Designing a helical minibinder against YaaA

YaaA is a bacterial peroxide stress protein, here from Pseudomonadota. Its site combines loops and short stretches of helix, with an exposed proline, phenylalanine and leucine bordered by lysines and arginines.

The target sequence is: MKKRIALVSCVKSKRQHAVAAAEMYTSPLFAGMRRYAERHTDAWYILSAEFGLLRPDTVISPYERTLNTMLKHERAIWAERVKQQLNDVLSAEASVVVLAGKRYRESLIPFLESKQLSVEVPMHGLSFGRQLRWLKEH

The starting binder, 81 residues long, is: HHHHHHHNQQTNREYADAFLEEFEDEVESYLSRHPSPEFRREAEQMIARAKRRLRGGNLETFDEFDREYERIMREFRQFQQ

Backbone model:
Amino acid sequence: MKKRIALVSCVKSKRQHAVAAAEMYTSPLFAGMRRYAERHTDAWYILSAEFGLLRPDTVISPYERTLNTMLKHERAIWAERVKQQLNDVLSAEASVVVLAGKRYRESLIPFLESKQLSVEVPMHGLSFGRQLRWLKEH
Amino acid sequence: HHHHHHHNQQTNREYADAFLEEFEDEVESYLSRHPSPEFRREAEQMIARAKRRLRGGNLETFDEFDREYERIMREFRQFQQ
């Protein structure tokens, strides 16, 4: 039986105190991606610039770090950390849905494909506004 | 309709903020790949203009915010050339 897993990227806008990771991020984009993951997948994880791969119920404090302004080698170090964490949670038969921006997903997609996992990026190629609309419609 | 009116204003503020944050991310991502004090000064001016256009109160629907954002992005892409 394939387990369907969602990977959801974090966003800049955050609560100002410690909460569960699923509650930390306050943008409409994140809310839509969370809703999609909870409706359509068996489990989901957050791709955090600060913590790497997060379970949604892990309590975290707010942070300022973002992949969008990292240097290339810093993103590579982050990506290797996430790949190691993914090895700990993904089964050999997992199906993965990626709800993450290009900088969060770019090195992860080849890694997941090298493990011969099914990978979907449902919002690939959509403009920001079209992503928000897609998430409302699905 | 008082309740509905307040909800629309808060929703519009949320859209304006989301689109502005996305534009700010695009600008910072570009500048991290092309660091320049001149580009940073110009980028700050572009962000200030985008803030006025998205938060100025002239936009009432999601489609209006999306179209205005796409105009802002088109101008930014032209700036990059």

All structures and outcomes here are computed, and none has been measured. Initially, the binder's first helix runs past the target's Pro28 and Phe128 toward its Lys12 and Thr69, while the third helix meets the target's Gly129, Leu132 and Arg133. Each variant makes substitutions in the current lead, at first the starting binder, and is compared with it.

The first variant is Phe19Tyr/Arg33Tyr/Tyr69Leu. The binder's Phe19 rests on target Phe128 and Gly129, its Arg33 lies near the like-charged target Arg103, and its Tyr69 grazes Phe128. The combination is expected to hurt badly. No reliable binding arrangement emerges. A hydroxyl at position 19 may suit the nonpolar contact poorly, but any of the three changes could be responsible.

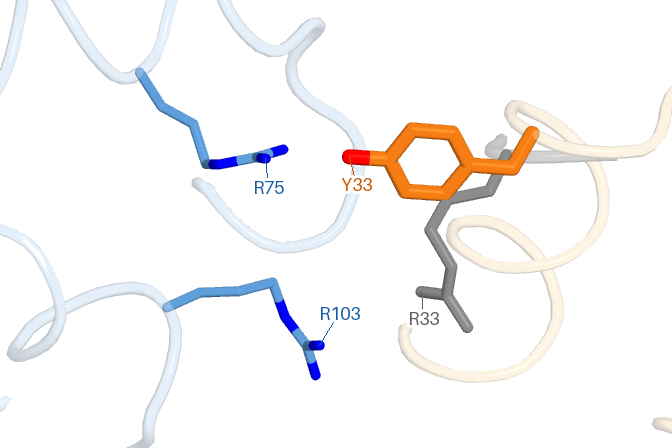
Arg33Tyr near target Arg75 and Arg103, with the variant overlaid on the earlier pose, the old side chain gray, the new one orange and target residues blue. Dashes in these pictures mark polar contacts in a single prediction; the text follows the consensus of the predictions, so the two can differ.

Phe62Leu replaces a third-helix ring that lies against target Gly129, Leu132 and Arg133. It is expected to help, and becomes the current lead. Leucine keeps the contacts with Leu132 and Arg133, while the binder's Asp66 now meets Gly129. The smaller side chain probably preserves useful nonpolar contact while letting the helix settle more comfortably.

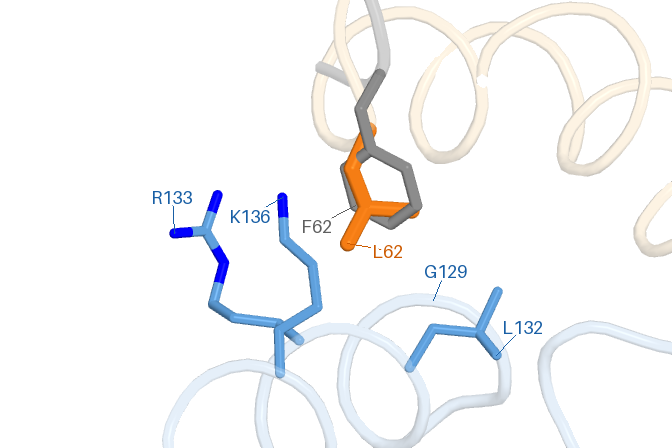
Phe62Leu beside target Gly129, Leu132, Arg133 and Lys136.

In Ala18Val/Glu26Leu/Glu28Leu, the original alanine touches target Pro28 and Phe128, Glu26 has no lasting partner, and the binder's Glu28 brushes target Thr69. These changes are expected to hurt. Valine retains both of alanine's partners, and the leucines find little to touch. A branched side chain may crowd position 18, although losing two acids near a basic surface could also matter.

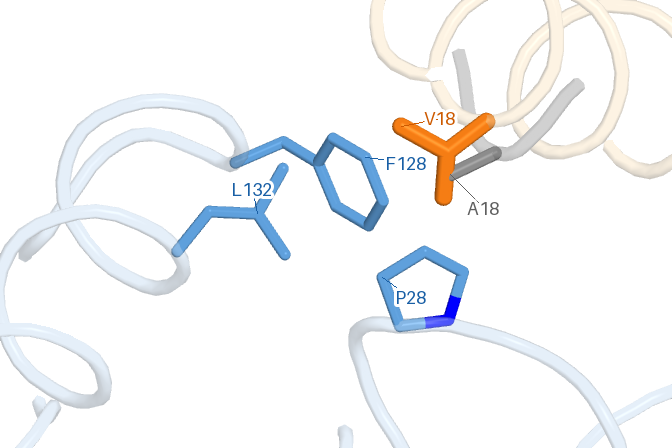
Ala18Val with target Pro28, Phe128 and Leu132.

Tyr15His/Ala18Asp/Ser29Gln changes that alanine again, along with a tyrosine hydrogen-bonded to target Lys136 and a serine bonded to the backbone of target Asn68. A large loss of affinity is expected. Histidine makes no steady contact, aspartate keeps Phe128 but loses Pro28, and glutamine lies against target Arg103. Placing a charge against a nonpolar ring is one plausible cost.

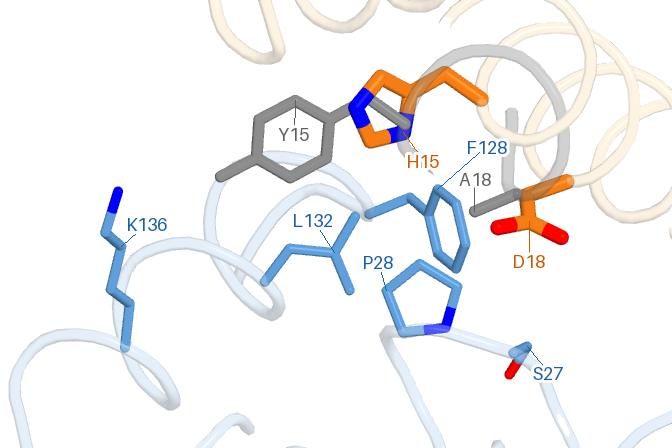
Ala18Asp and Tyr15His with target Pro28, Phe128, Leu132 and Lys136.

Next comes Ser29Leu/Ser32Leu/Leu62Ala. Ser29 bonds to the target's Asn68 backbone, Ser32 skims its Thr69, and Leu62 covers its Leu132 and Arg133. This set is expected to hurt considerably. Both new leucines reach Thr69, but the serine's hydrogen bond is gone, and alanine touches Gly129 and Arg133 without reaching Leu132. The added packing apparently cannot repay those losses.

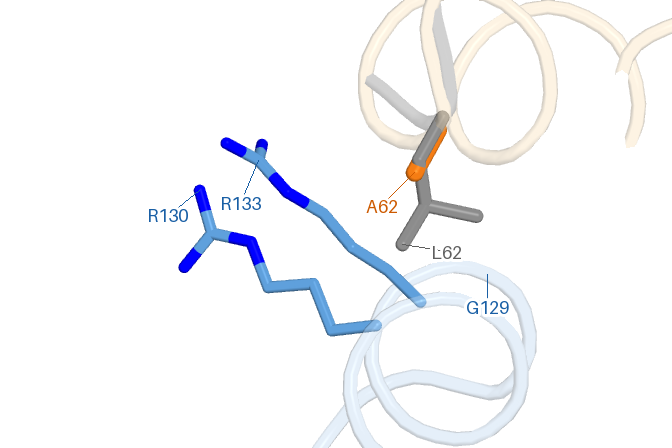
Leu62Ala near target Gly129, Arg130 and Arg133, with the old binder overlaid on the new pose.

Glu21Val/Ser29Val/Leu62Tyr alters the same Ser29 and Leu62, plus a glutamate that hydrogen-bonds to the backbone of target Lys12 and Ser13. Binding is expected to suffer greatly, and the model cannot place the binder with confidence. Valine side chains cannot form hydrogen bonds, and tyrosine restores aromatic bulk at 62, so there are several possible causes.

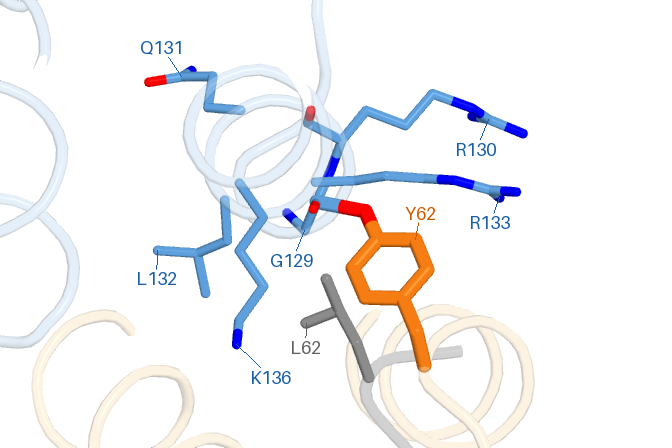
Leu62Tyr beside target Gly129, Leu132, Arg133 and Lys136.

Glu14Ser/Glu26Arg/Leu62Ala pairs a change at the Leu132 and Arg133 contact with changes to two binder glutamates, one grazing target Pro28 and the other free. It is expected to hurt severely. Serine still grazes Pro28, while arginine and alanine have no steady partners. Although the binder's Asp66 gains hydrogen bonds to target Ser127 and Gly129, alanine again seems too short for position 62.

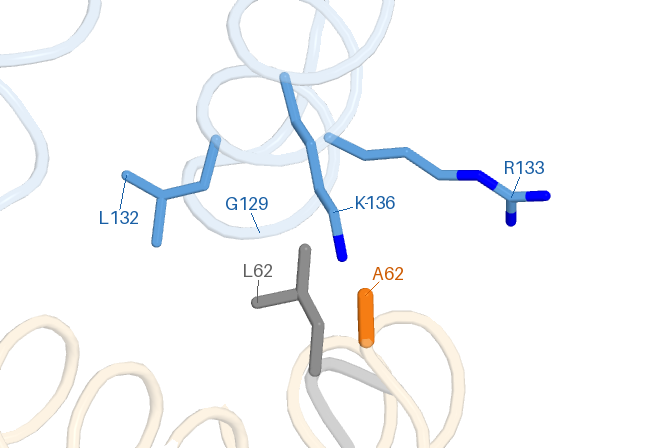
Leu62Ala with target Gly129, Leu132, Arg133 and Lys136.

In Leu20Tyr/Glu28Asp/Ser32Thr, the outgoing leucine has no regular contact with YaaA, and the glutamate and serine only brush its Thr69. The trio is expected to help and is carried forward as the current lead. The new residues themselves touch little, but the binder's Glu24 gains a salt bridge to target Lys12 and its Asp25 packs against target Asn68. A subtle reseating of the helix may explain the gain, which cannot be assigned to one substitution.

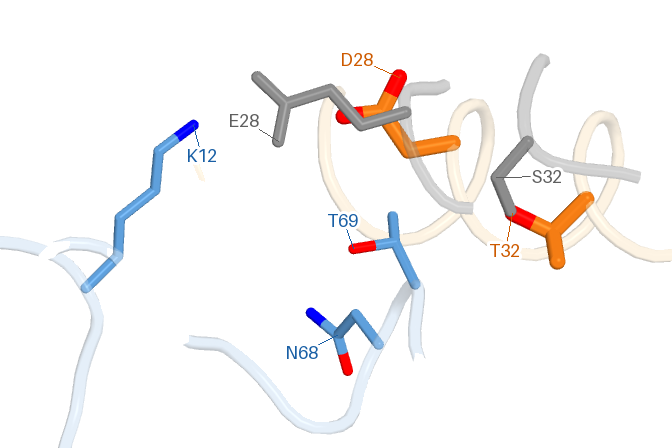
Ser32Thr and Glu28Asp near target Lys12, Asn68 and Thr69.

Glu14Leu changes a side chain that now rests on target Pro28. It is expected to make little difference and is not kept. Leucine makes the same contact, suggesting that this position does not depend on its charge.

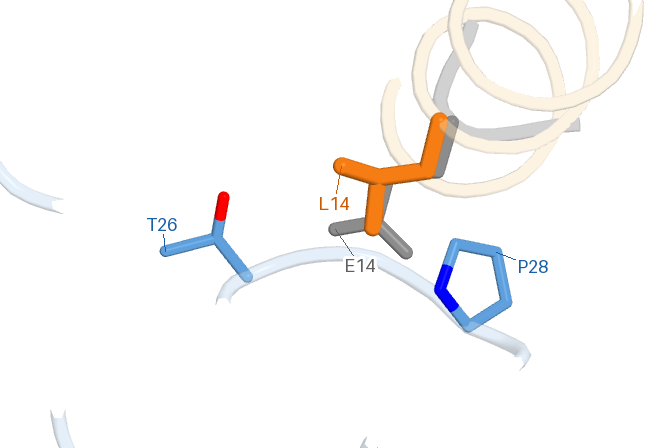
Glu14Leu beside target Thr26 and Pro28.

Phe19Leu/Leu62Tyr/Tyr69Gln involves both contacting helices. Phe19 spans target Phe128, Gly129 and Leu132, Leu62 meets Leu132 and Arg133, and Tyr69 lightly touches Phe128. The variant is expected to hurt heavily. The binder shifts, leaving position 19 with only Phe128 and position 62 with only Arg133, and its Ala18 loses both partners. The nonpolar center of the interface appears to be disrupted.

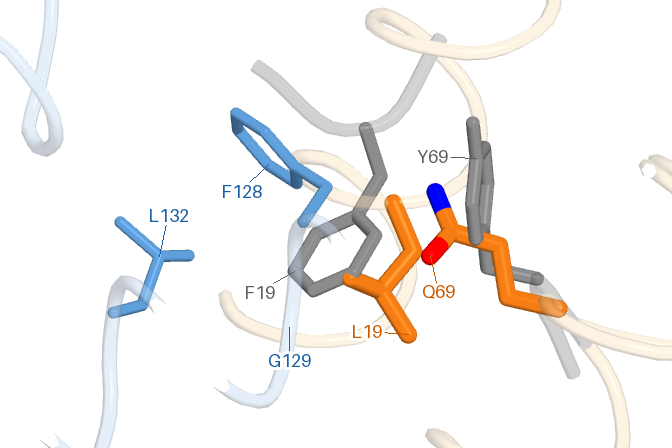
Phe19Leu and Tyr69Gln with target Phe128, Gly129 and Leu132.

Tyr15Asn/Glu22Asp/Asp66Tyr replaces a tyrosine now lying on target Pro28 and Leu132, a glutamate against Phe128, and an aspartate against Gly129. Much weaker binding is expected. With no dependable model of the complex, the cause is uncertain, though the changes shorten two packing side chains and add bulk close to the target backbone.

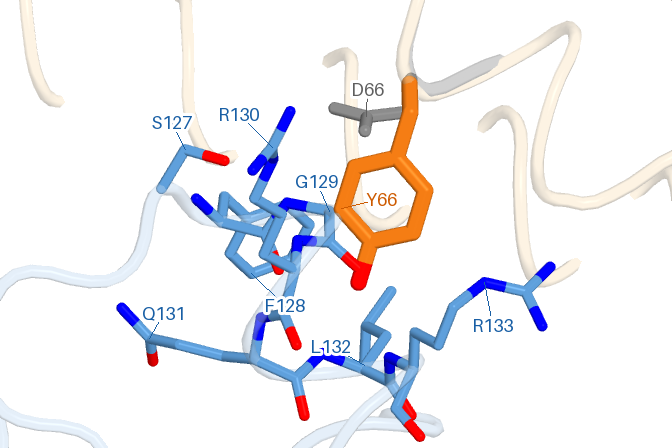
Asp66Tyr near target Ser127 through Arg133, with the variant overlaid on the earlier pose.

Ala18Gly/Glu22Asp/Asp66Ile revisits the latter two positions and the alanine on target Pro28 and Phe128. This too is expected to hurt greatly, with no trustworthy placement of the binder. Glycine removes a packing methyl group and tends to loosen helices. Glu22Asp is shared with the previous variant, but is never tested alone.

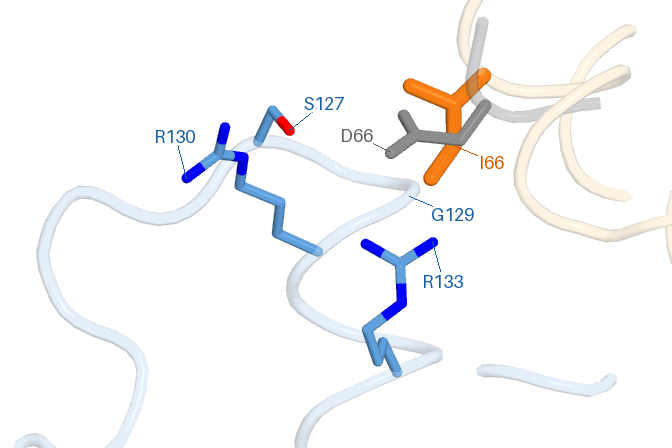
Asp66Ile near target Ser127, Gly129, Arg130 and Arg133.

Glu24Arg/Asp66Glu/Glu70Ser changes three binder acids, which respectively pair with target Lys12, rest on Gly129 and graze Ser127. The expected effect is a steep loss. Glu66 keeps Gly129 and bonds to Ser127, but Ser70 has no steady contact and the binder's Asp25 lets go of target Asn68. Arg24 puts a positive charge beside Lys12, and that repulsion is a likely contributor.

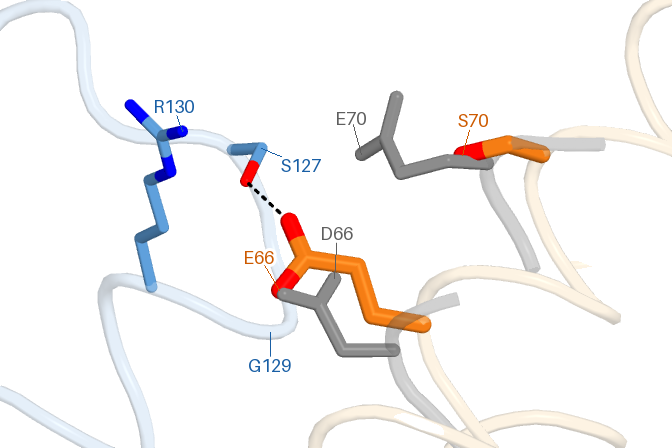
Asp66Glu and Glu70Ser with target Ser127, Gly129 and Arg130.

Glu14Trp/Glu22Gln/Asp25Asn also replaces three acids, those touching target Pro28, Phe128 and Asn68. Together the substitutions are expected to help, giving a new current lead. Tryptophan spreads across target Ser27, Pro28 and Ala31 and hydrogen-bonds to the Thr26 backbone. The two amides keep their predecessors' contacts, and the binder's Glu21 regains its bonds to the Lys12 and Ser13 backbone. Broader packing and less charge beside Phe128 could both contribute.

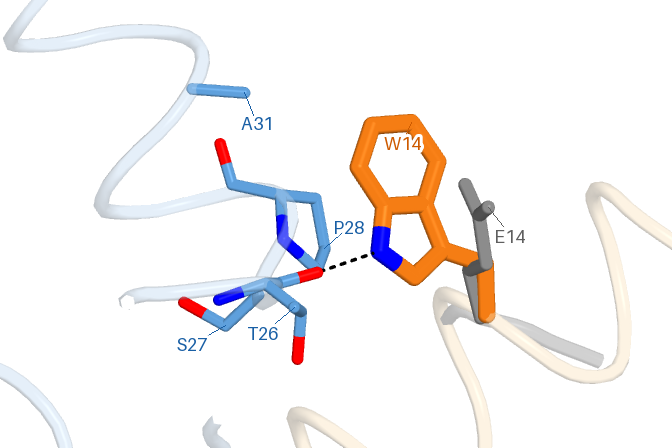
Glu14Trp with target Thr26, Ser27, Pro28 and Ala31.

His5Thr/Trp14Leu/Asp66Thr exchanges that broadly packed tryptophan, a histidine without target contacts, and the aspartate on target Gly129. Binding is expected to stay about the same, so the lead stands. Leucine only skims Pro28, but Thr66 keeps Gly129, and the binder's Tyr69 and Glu70 engage target Phe128 and Ser127. Either these gains compensate or the tryptophan matters less than its contacts suggest.

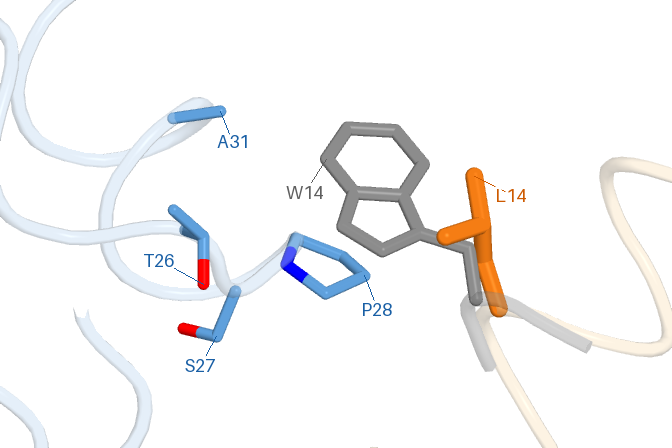
Trp14Leu with target Thr26, Ser27, Pro28 and Ala31.

Ala18Leu enlarges the small side chain against target Pro28 and Phe128. On its own, it is expected to hurt badly. Leucine keeps both partners and adds Leu132, yet the binder's Trp14 loses target Thr26, Ser27 and Ala31, and contacts change farther along the helix. The extra bulk probably wedges the helix out of its preferred seat.

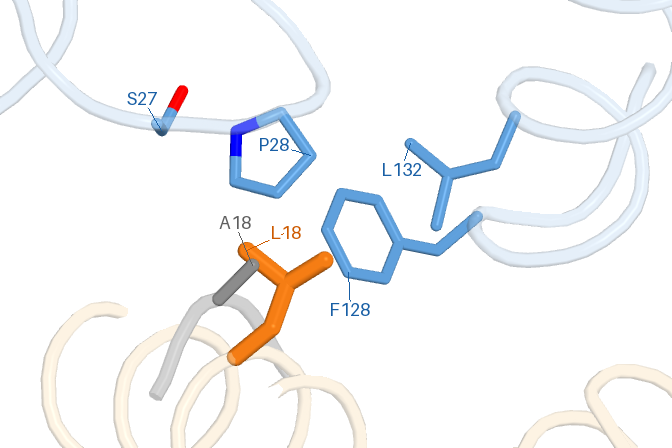
Ala18Leu among target Ser27, Pro28, Phe128 and Leu132.

Asn25Phe/Thr32Ile/Asp66Arg replaces an asparagine hydrogen-bonded to target Asn68, a threonine on target Thr69 and Leu71, and the aspartate on Gly129. It is expected to hurt substantially. Phenylalanine scarcely reaches Asn68, isoleucine keeps only Thr69, and the binder's Glu21 loses its backbone bonds. Arg66 sits close to target Arg130 and Arg133, so repulsion probably compounds the lost polar contacts.

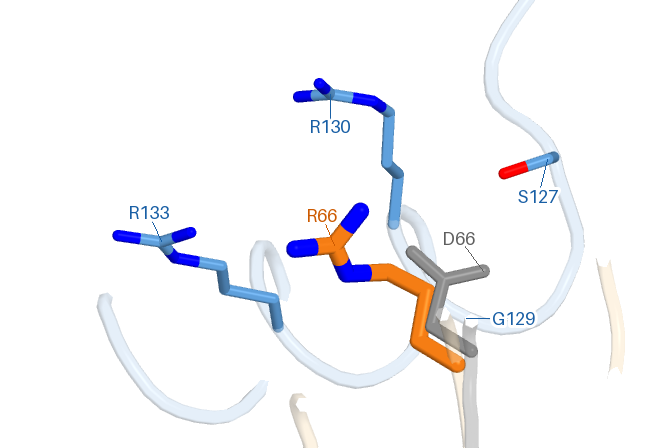
Asp66Arg near target Ser127, Gly129, Arg130 and Arg133.

The best design overall carries Glu14Trp/Leu20Tyr/Glu22Gln/Asp25Asn/Glu28Asp/Ser32Thr/Phe62Leu. It is predicted to bind far better than the starting binder, with a confidently modelled interface.

Its sequence is: HHHHHHHNQQTNRWYADAFYEQFENEVDSYLTRHPSPEFRREAEQMIARAKRRLRGGNLETLDEFDREYERIMREFRQFQQ

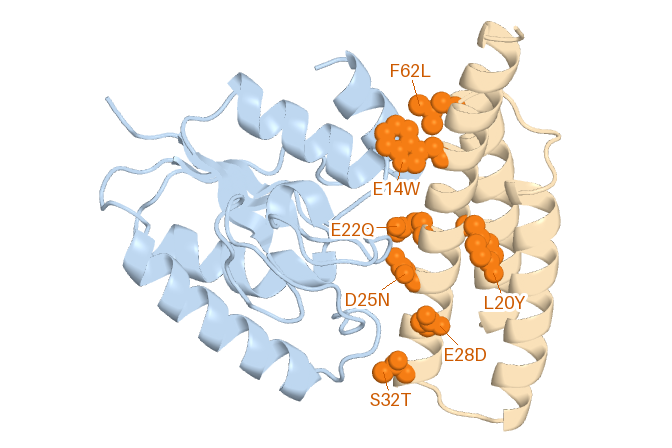
The final complex, with the target pale blue, the binder pale orange and side chains that differ from the start shown as orange spheres.

The predictions favor a closely fitted nonpolar center over the target's Pro28, Phe128, Gly129 and Leu132. On the binder, this means alanine at 18, flanked by aromatic Tyr15 and Phe19, with glutamine at 22 and a medium-sized leucine at 62. The evidence is clearest for positions 18 and 62, where single substitutions show a cost to extra bulk. Position 14 is more permissive, with tryptophan offering the widest contact.

Around this center, the predictions favor polar partners: binder Glu21 for the Lys12 and Ser13 backbone, Asn25 for Asn68, Ser29 for Arg103, and Thr32 against Thr69 and Leu71. Binder Asp28 and Asp63 pair with target Lys12 and Arg133, and a compact aspartate or threonine at 66 suits Gly129. The changes to avoid, judged mostly from combined substitutions, are enlarging or removing the side chain at 18, shrinking 15 or 19, placing alanine or an aromatic ring at 62, trading hydrogen-bonding residues for hydrophobic ones, and bringing arginine close to the target's own positive charges.